Side-chain replacements in a nanobody against an Amycolatopsis UvrB/UvrC motif-containing protein

The nanobody covers a mostly helical surface of its target, a UvrB/UvrC motif-containing protein from Amycolatopsis. Charged side chains mingle there with nonpolar ones, beside the N-terminal loop. All structures and effects on binding described here are computed, not measured.

Target: MPPCGPAVEIEALTSEIAEYRRRKEAAVDAQEYTQAALIRDKEKAVERRRSELIREWAATVDPVDLAEAVVSLREMVAILRRT

Starting nanobody, numbered sequentially along the chain: QVQLQESGGGLVQAGGSLRLSCAASERTDSVFAMGWFRQGPGKEREFAAAITEVSSITYYADSVKGRFTISRDNDKNTVYLQMNSLKPDDTAVYYCAATTLPSIRGLYSRGGYNYWGQGTQVTVSS

Structure prediction before any mutation:
């Protein structure tokens, strides 16, 4: 199987980040501060990778196409709010 | 330092099932993902399956998708590969691997992993 595209990888890393945050909060709640610090370090490494991918993706996207996508999202949200 | 030990290999008839286990010798807190690779006779070591450590998101090679299932036991630092509907072409040495690098794309290549087990032989007879 070929590697996934950037959007798929960004989504997967976003899921990983959310779970690291949840586990970090649980460790803090349990007063396991050494474990929470380790989880935070791992979370930050994943965040850095996601940021790298987002920047690489943004560098390949035509600004006009990006602006059009934002407008389309706003239009879809407006429709959903009226229904 | 992570040391990996595979188990569960053996001889099985085509159409059969086998479950491989991979135990990590210490906590996997630094590990981002674990995976299984395989090397058939005269072939290069190739990706079979991977699972991320915290979200348990799974990835499969097309050749095993639908037949193999990777899973993990958080309490035991153990990853499993359930292999169903086995074919003679699945005959290979199966290697457990682990990576500390947070890259999804890297999970598909042997170069993306920095810890390896010694391998377990799976032989599927016709």
């Amino acid at each position: 199987m070929p590697p996934c595209g950037p959007a798929v990888e960004i989504e997967a890393l976003t899921s990983e980040i959310a779970e690291y945050r949840r586990r970090k909060e649980a460790a803090v709640d349990a007063q396991e501060y050494t474990q929470a610090a380790l989880i935070r370090d791992k979370e930050k490494a994943v965040e850095r990778r996601r940021s790298e991918l987002i920047r690489e993706w943004a560098a390949t996207v035509d600004p006009v196409d990006l602006a059009e996508a934002v407008v389309s999202l706003r239009e879809m949200v407006a429709i959903l709010r009226r229904t | 330092q992570v040391q990996l030990q595979e188990s569960g290999g053996g001889l099985v008839q085509a159409g059969g099932s086998l479950r491989l286990s991979c135990a990590a010798s210490e906590r996997t807190d630094s590990v981002f993902a674990m995976g299984w690779f395989r090397q058939g006779p005269g072939k290069e070591r190739e990706f079979a399956a991977a699972i991320t450590e915290v979200s348990s998101i799974t990835y499969y090679a097309d050749s095993v998708k639908g037949r193999f299932t990777i899973s993990r036991d958080n309490d035991k630092n153990t990853v499993y590969l359930q292999m169903n509907s086995l074919k003679p072409d699945d005959t290979a040495v199966y290697y457990c691997a682990a990576t500390t690098l947070p890259s999804i794309r890297g999970l598909y290549s042997r170069g993306g992993y920095n810890y390896w087990g010694q391998g377990t032989q799976v032989t599927v007879s016709s």

Initially, the binder's CDR1 meets target L13, E16, K42 and V46, while CDR2 lies along the helix from S15 to R23 and reaches K42. CDR3 covers the target's N-terminal loop, E9, A12, L13 and V46. All replacements are in the binder.

Trial 1, V54D+Y59R in CDR2, is predicted to diminish binding greatly. V54 rests against target E16, E19, Y20 and R23, whereas Y59 only grazes A12. The variant cannot be placed reliably. An aspartate might be repelled by the glutamates, but its effect is not separable from that of R59.

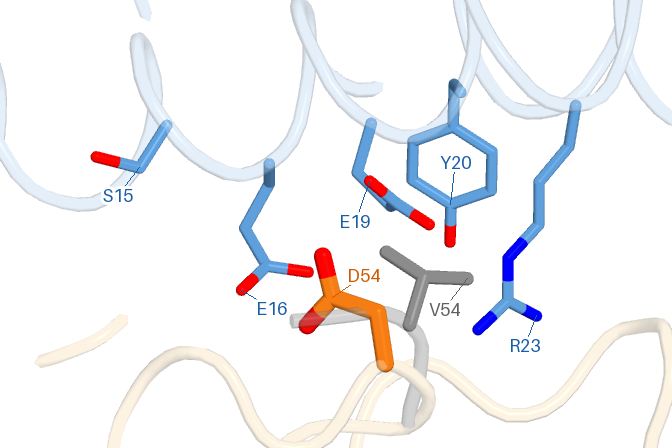
V54D overlaid on the earlier pose near target E16, E19, Y20 and R23, with the old side chain gray, the new orange and target residues blue. These views use one predicted model apiece and draw its polar contacts as dashes; only those that persist from model to model count as bonds in the text.

Trial 2, F32L in CDR1, gives much lower predicted affinity. F32 lies against target L13, E16 and V46. The leucine variant yields no dependable complex, leaving the cause unclear, and the starting design stays.

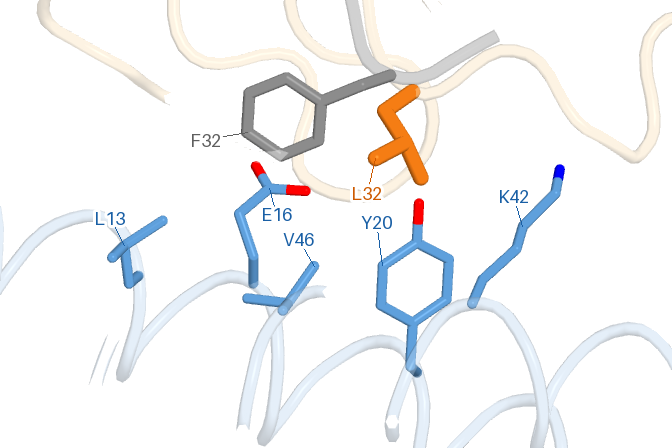
F32L with target L13, E16, Y20, K42 and V46.

Trial 3, I57A in CDR2, is predicted to boost binding greatly. Isoleucine skims target A12, S15 and E16; alanine skims only E16, and binder S55 gains contact with target E19. Removing bulk that contributes little may let the loop settle against the helix. This becomes the best design so far.

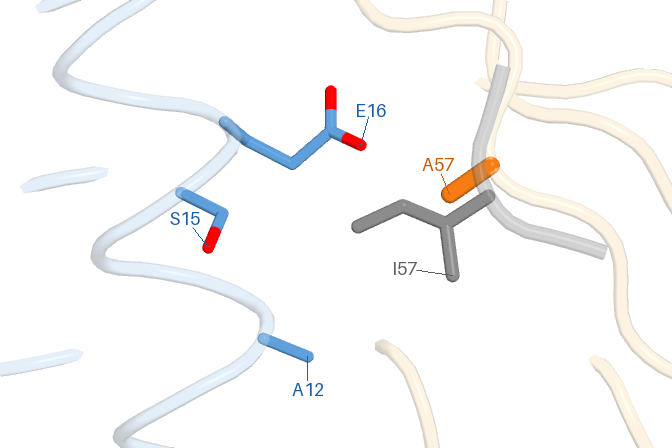
I57A with target A12, S15 and E16.

In trial 4, A57S leaves predicted binding essentially unchanged. The new hydroxyl forms a hydrogen bond to target E16, while binder S55 loses its contact with E19. Either small side chain appears to fit, and A57 stays.

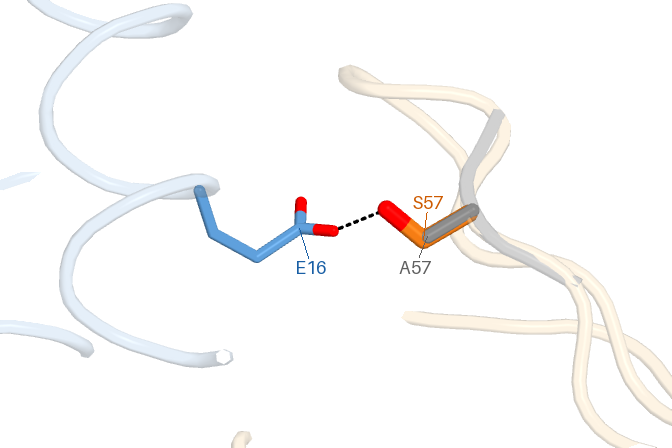
A57S beside target E16.

Trial 5, V54A+S56G in CDR2, raises predicted affinity. A54 keeps valine's contacts with target E19 and Y20 and its backbone hydrogen bond to R23, but no longer packs against that arginine. Binder E53 gains a salt bridge and a backbone hydrogen bond to R23, and S55 a backbone hydrogen bond to target E16. Position 56 has no lasting contact either way. Less bulk, glycine's flexibility or both may improve the loop's fit. Both replacements are carried forward.

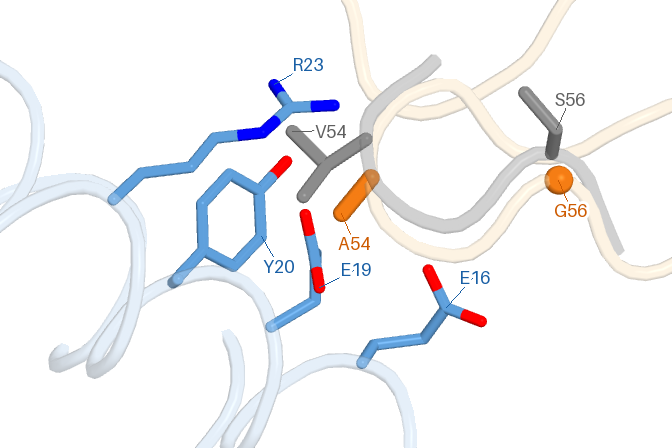
V54A+S56G with target E16, E19, Y20 and R23.

With S103G+Y108R in CDR3, the trial 6 variant is predicted to bind worse. Position 103 remains marginal, brushing target E9, R49 and now L13, while R108 loses tyrosine's contact with target P3. Binder R105 gains a salt bridge to E9, and E53 a hydrogen bond to target Y20. Lost packing or a looser loop may outweigh these gains.

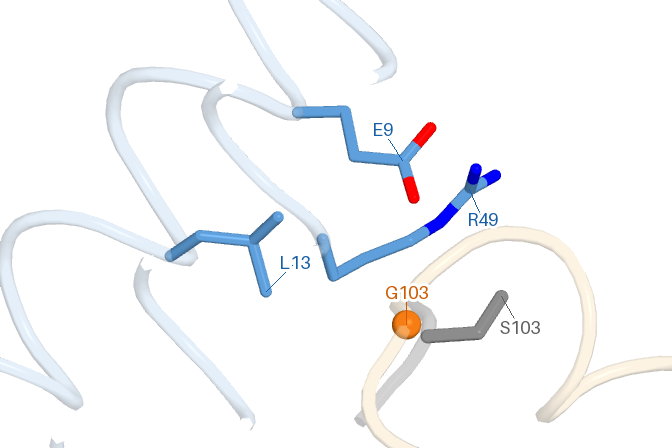
S103G with target E9, L13 and R49.

Trial 7, E53D+Y108D in CDR2 and CDR3, lowers predicted affinity. D53 keeps the bonds to target R23, adding a hydrogen bond to Y20 and a salt bridge to K42. Position 108 shifts from target P3 to M1 and P2, and binder F47 and A54 gain contacts with P2 and E16, respectively. These added contacts do not explain the decline.

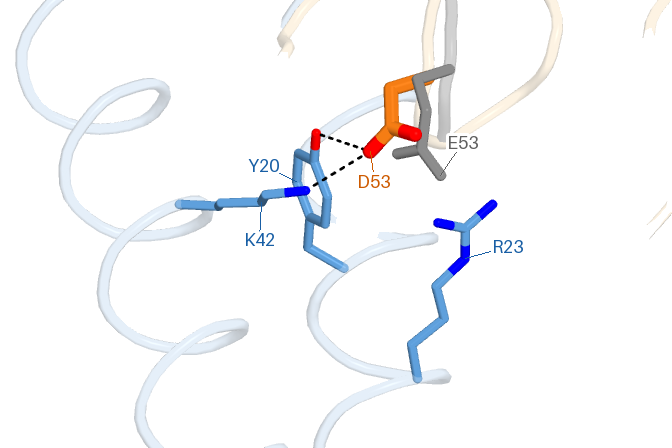
E53D with target Y20, R23 and K42.

In trial 8, I104R in CDR3 is predicted to diminish binding sharply. I104 nestles against target E9, A12 and L13, with a backbone hydrogen bond to E9. The variant has no reliable placement, suggesting that a long, charged side chain suits this largely nonpolar patch poorly, despite the nearby glutamate.

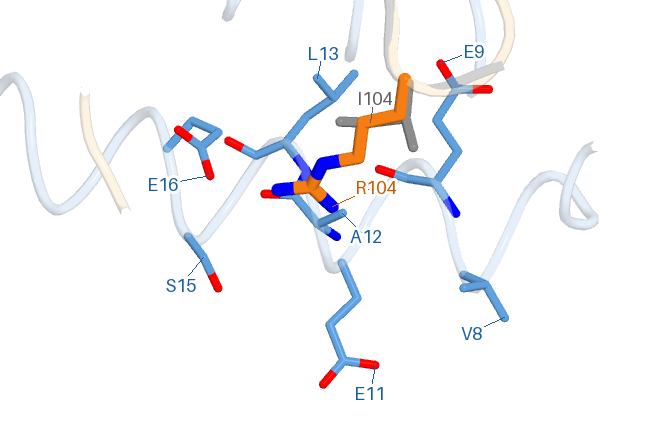
I104R overlaid on the earlier pose near target E9, A12, L13 and E16.

Trial 9, P102F in CDR3, makes little difference to predicted affinity. Phenylalanine covers target A45 and V46 as proline does, while binder F32 loses contact with V46. The larger ring may simply redistribute the packing. P102 is retained.

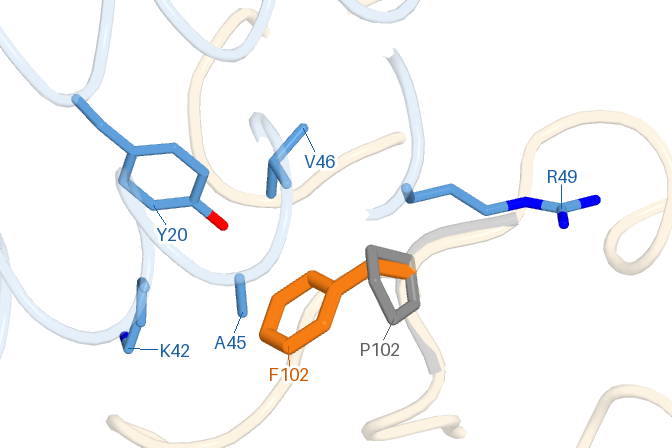
P102F with target Y20, K42, A45, V46 and R49.

Trial 10 combines P102Y+I104Y, and predicted affinity falls steeply. P102 covers target A45 and V46, and I104 covers E9, A12 and L13; the tyrosine variant gives no trustworthy complex. Since position 102 tolerates phenylalanine, crowding at 104 is the likelier cause, although neither tyrosine is tested alone.

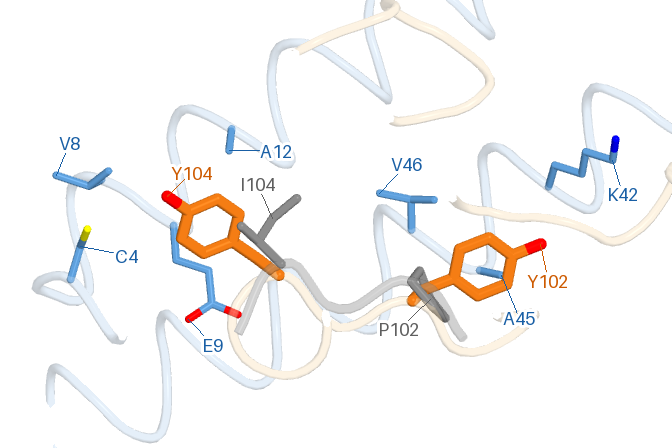
P102Y+I104Y with target C4, V8, E9, A12, K42, A45 and V46.

In trial 11, S30N in CDR1 is predicted to bind about equally well. Both side chains only brush target K42, consistent with a peripheral position. Binder E53 gains a hydrogen bond to target Y20 without evident benefit, and S30 stays.

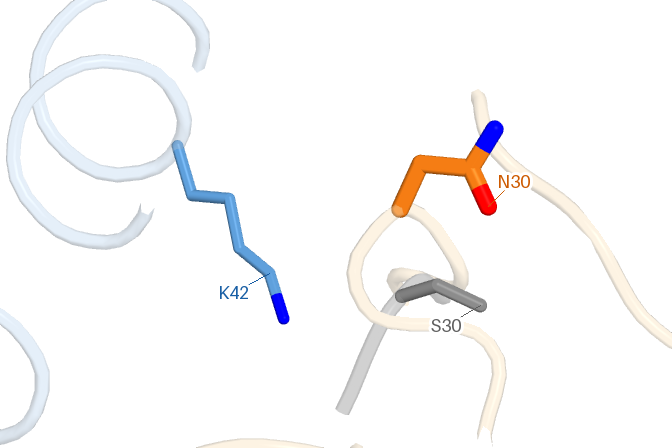
S30N beside target K42.

Trial 12 applies F32L to the design carrying V54A+S56G+I57A and is predicted to boost binding. Here F32 touches target E16 and V46, whereas L32 fits against Y20, K42 and V46. Binder D29 gains contact with target L38, V31 a backbone hydrogen bond to K42, and E53 a hydrogen bond to Y20. The contrast with trial 2 suggests that leucine's fit depends on the trimmed CDR2. F32L joins the best design so far.

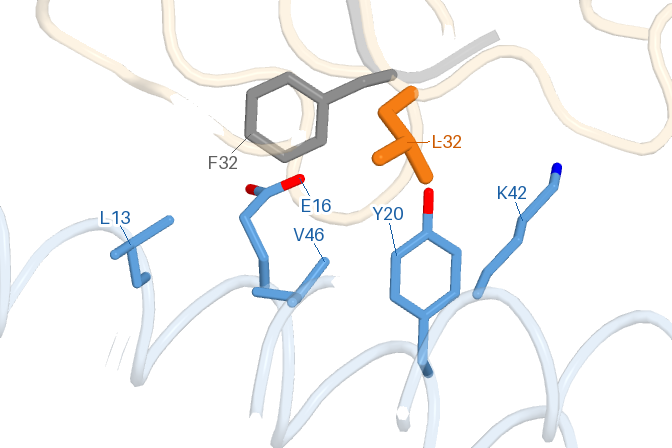
F32L with target L13, E16, Y20, K42 and V46.

Trial 13, the reversion A54V, gives far lower predicted affinity. Valine presses against target R23 again and loses alanine's packing and backbone hydrogen bond with E16. Binder E53 loses its backbone hydrogen bond to R23, and L32 parts from target Y20 and V46, although Y108 picks up P2. This isolates alanine's value in this setting, where valine's extra methyl groups probably displace neighboring contacts.

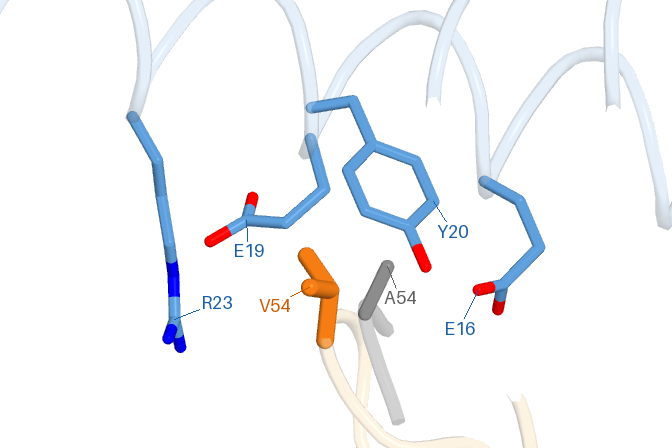
A54V with target E16, E19, Y20 and R23.

The trial 14 variant, G56Y+I104E in CDR2 and CDR3, is predicted to bind far worse. Position 56 still only grazes target E16. E104 leaves target E9, A12 and L13 and merely brushes target E52, indicating a shifted pose. Repulsion by E9 and lost nonpolar packing are plausible causes, though Y56 may contribute.

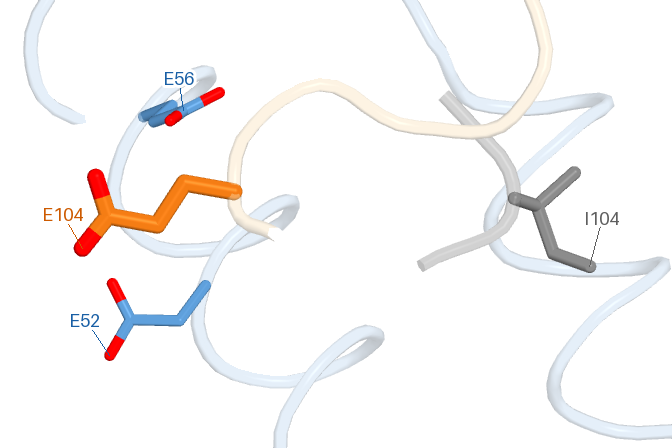
I104E near target E52 and E56, with the old binder overlaid on the new pose.

Trial 15, R105K+Y108L in CDR3, greatly lowers predicted affinity. Lysine preserves arginine's packing and backbone hydrogen bond with target E9 but loses P3, and leucine loses tyrosine's contact with M1. A poorer hold on the target's N-terminal loop may be responsible, through either replacement or both.

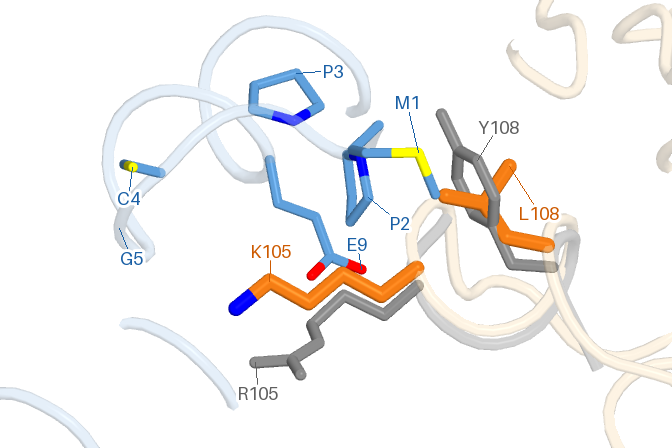
R105K+Y108L with target M1 through G5 and E9.

In trial 16, S55D in CDR2 is predicted to diminish binding severely. Serine hydrogen-bonds to target E16 through both side chain and backbone. The variant cannot be positioned with confidence, plausibly because a hydrogen-bond donor gives way to a negative charge beside target E16 and E19.

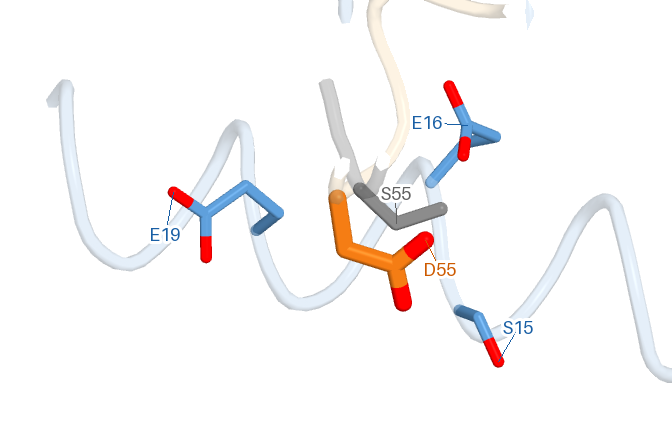
S55D overlaid on the earlier pose near target S15, E16 and E19.

Trial 17 introduces T52W+S55A in CDR2, and predicted affinity is much lower. W52 lies against target L13 and E16, and A55 against S15 and E16, but the hydroxyl hydrogen bonds to E16 are gone. A55 keeps a backbone bond there and G56 adds one. Binder D29 and E53 lose backbone bonds to target K42 and R23, respectively, and P102 leaves A45. Missing hydroxyls, tryptophan's bulk or both could account for the drop.

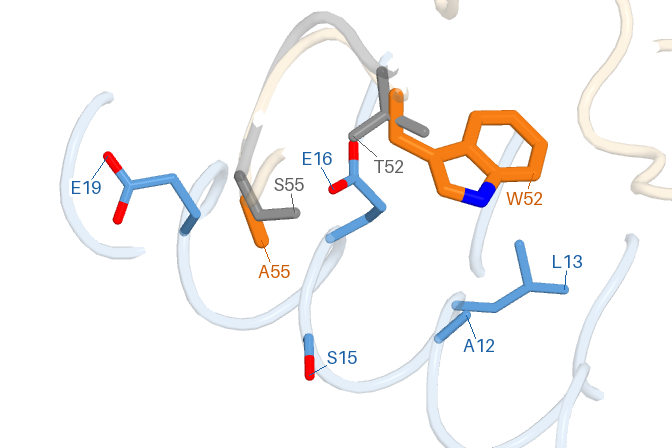
T52W+S55A with target A12, L13, S15, E16 and E19.

With E53W+S55N in CDR2, the trial 18 variant is predicted to bind much worse. E53 forms salt bridges with target R23 and K42 and a hydrogen bond with Y20, while S55 engages E16. No dependable complex emerges. Tryptophan cannot pair with those charges, and asparagine may fit poorly where serine sits, but their effects are not separated.

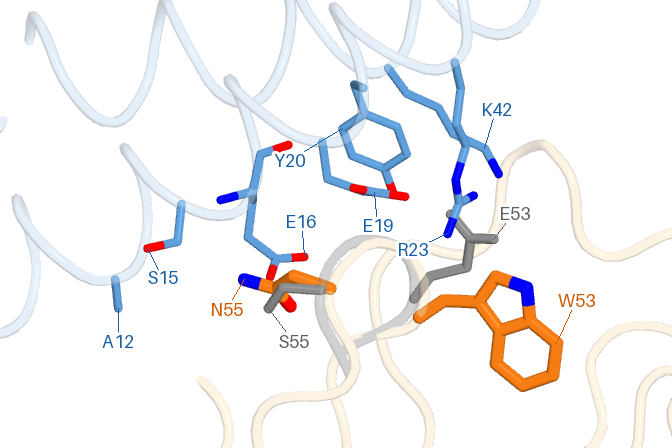
E53W+S55N overlaid on the earlier pose near target E16, Y20, R23 and K42.

The best design overall carries F32L+V54A+S56G+I57A and is predicted to bind far better than the starting nanobody, with a confidently modelled interface.

Final sequence: QVQLQESGGGLVQAGGSLRLSCAASERTDSVLAMGWFRQGPGKEREFAAAITEASGATYYADSVKGRFTISRDNDKNTVYLQMNSLKPDDTAVYYCAATTLPSIRGLYSRGGYNYWGQGTQVTVSS

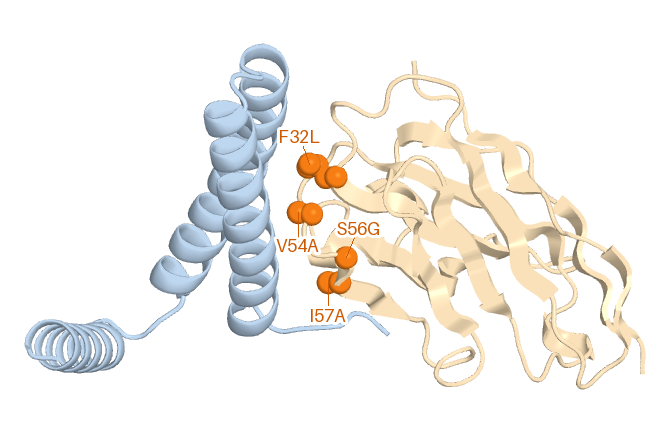
The final complex, with the target pale blue, the binder pale orange and side chains that differ from the start as orange spheres.

Against this target, the predictions favor a compact CDR2, with hydroxyls at binder positions 52 and 55 for target E16 and glutamate at 53 for Y20, R23 and K42. They favor alanine at 54 and alanine or serine at 57; glycine at 56 is compatible, though its own contribution is unknown. With that loop in place, leucine at 32 suits target Y20, K42 and V46. In CDR3, the favored arrangement has isoleucine at 104 against target E9, A12 and L13, proline or phenylalanine at 102 over A45 and V46, and R105 and Y108 reaching the N-terminal loop.

The predictions argue against valine at binder position 54, aspartate at 55, arginine at 104, and leucine at 32 alongside the original CDR2. Less directly, paired replacements caution against an acid at 54, an acid or aromatic ring at 104, tryptophan at 52 or 53, and giving up contact with the target's N-terminal loop.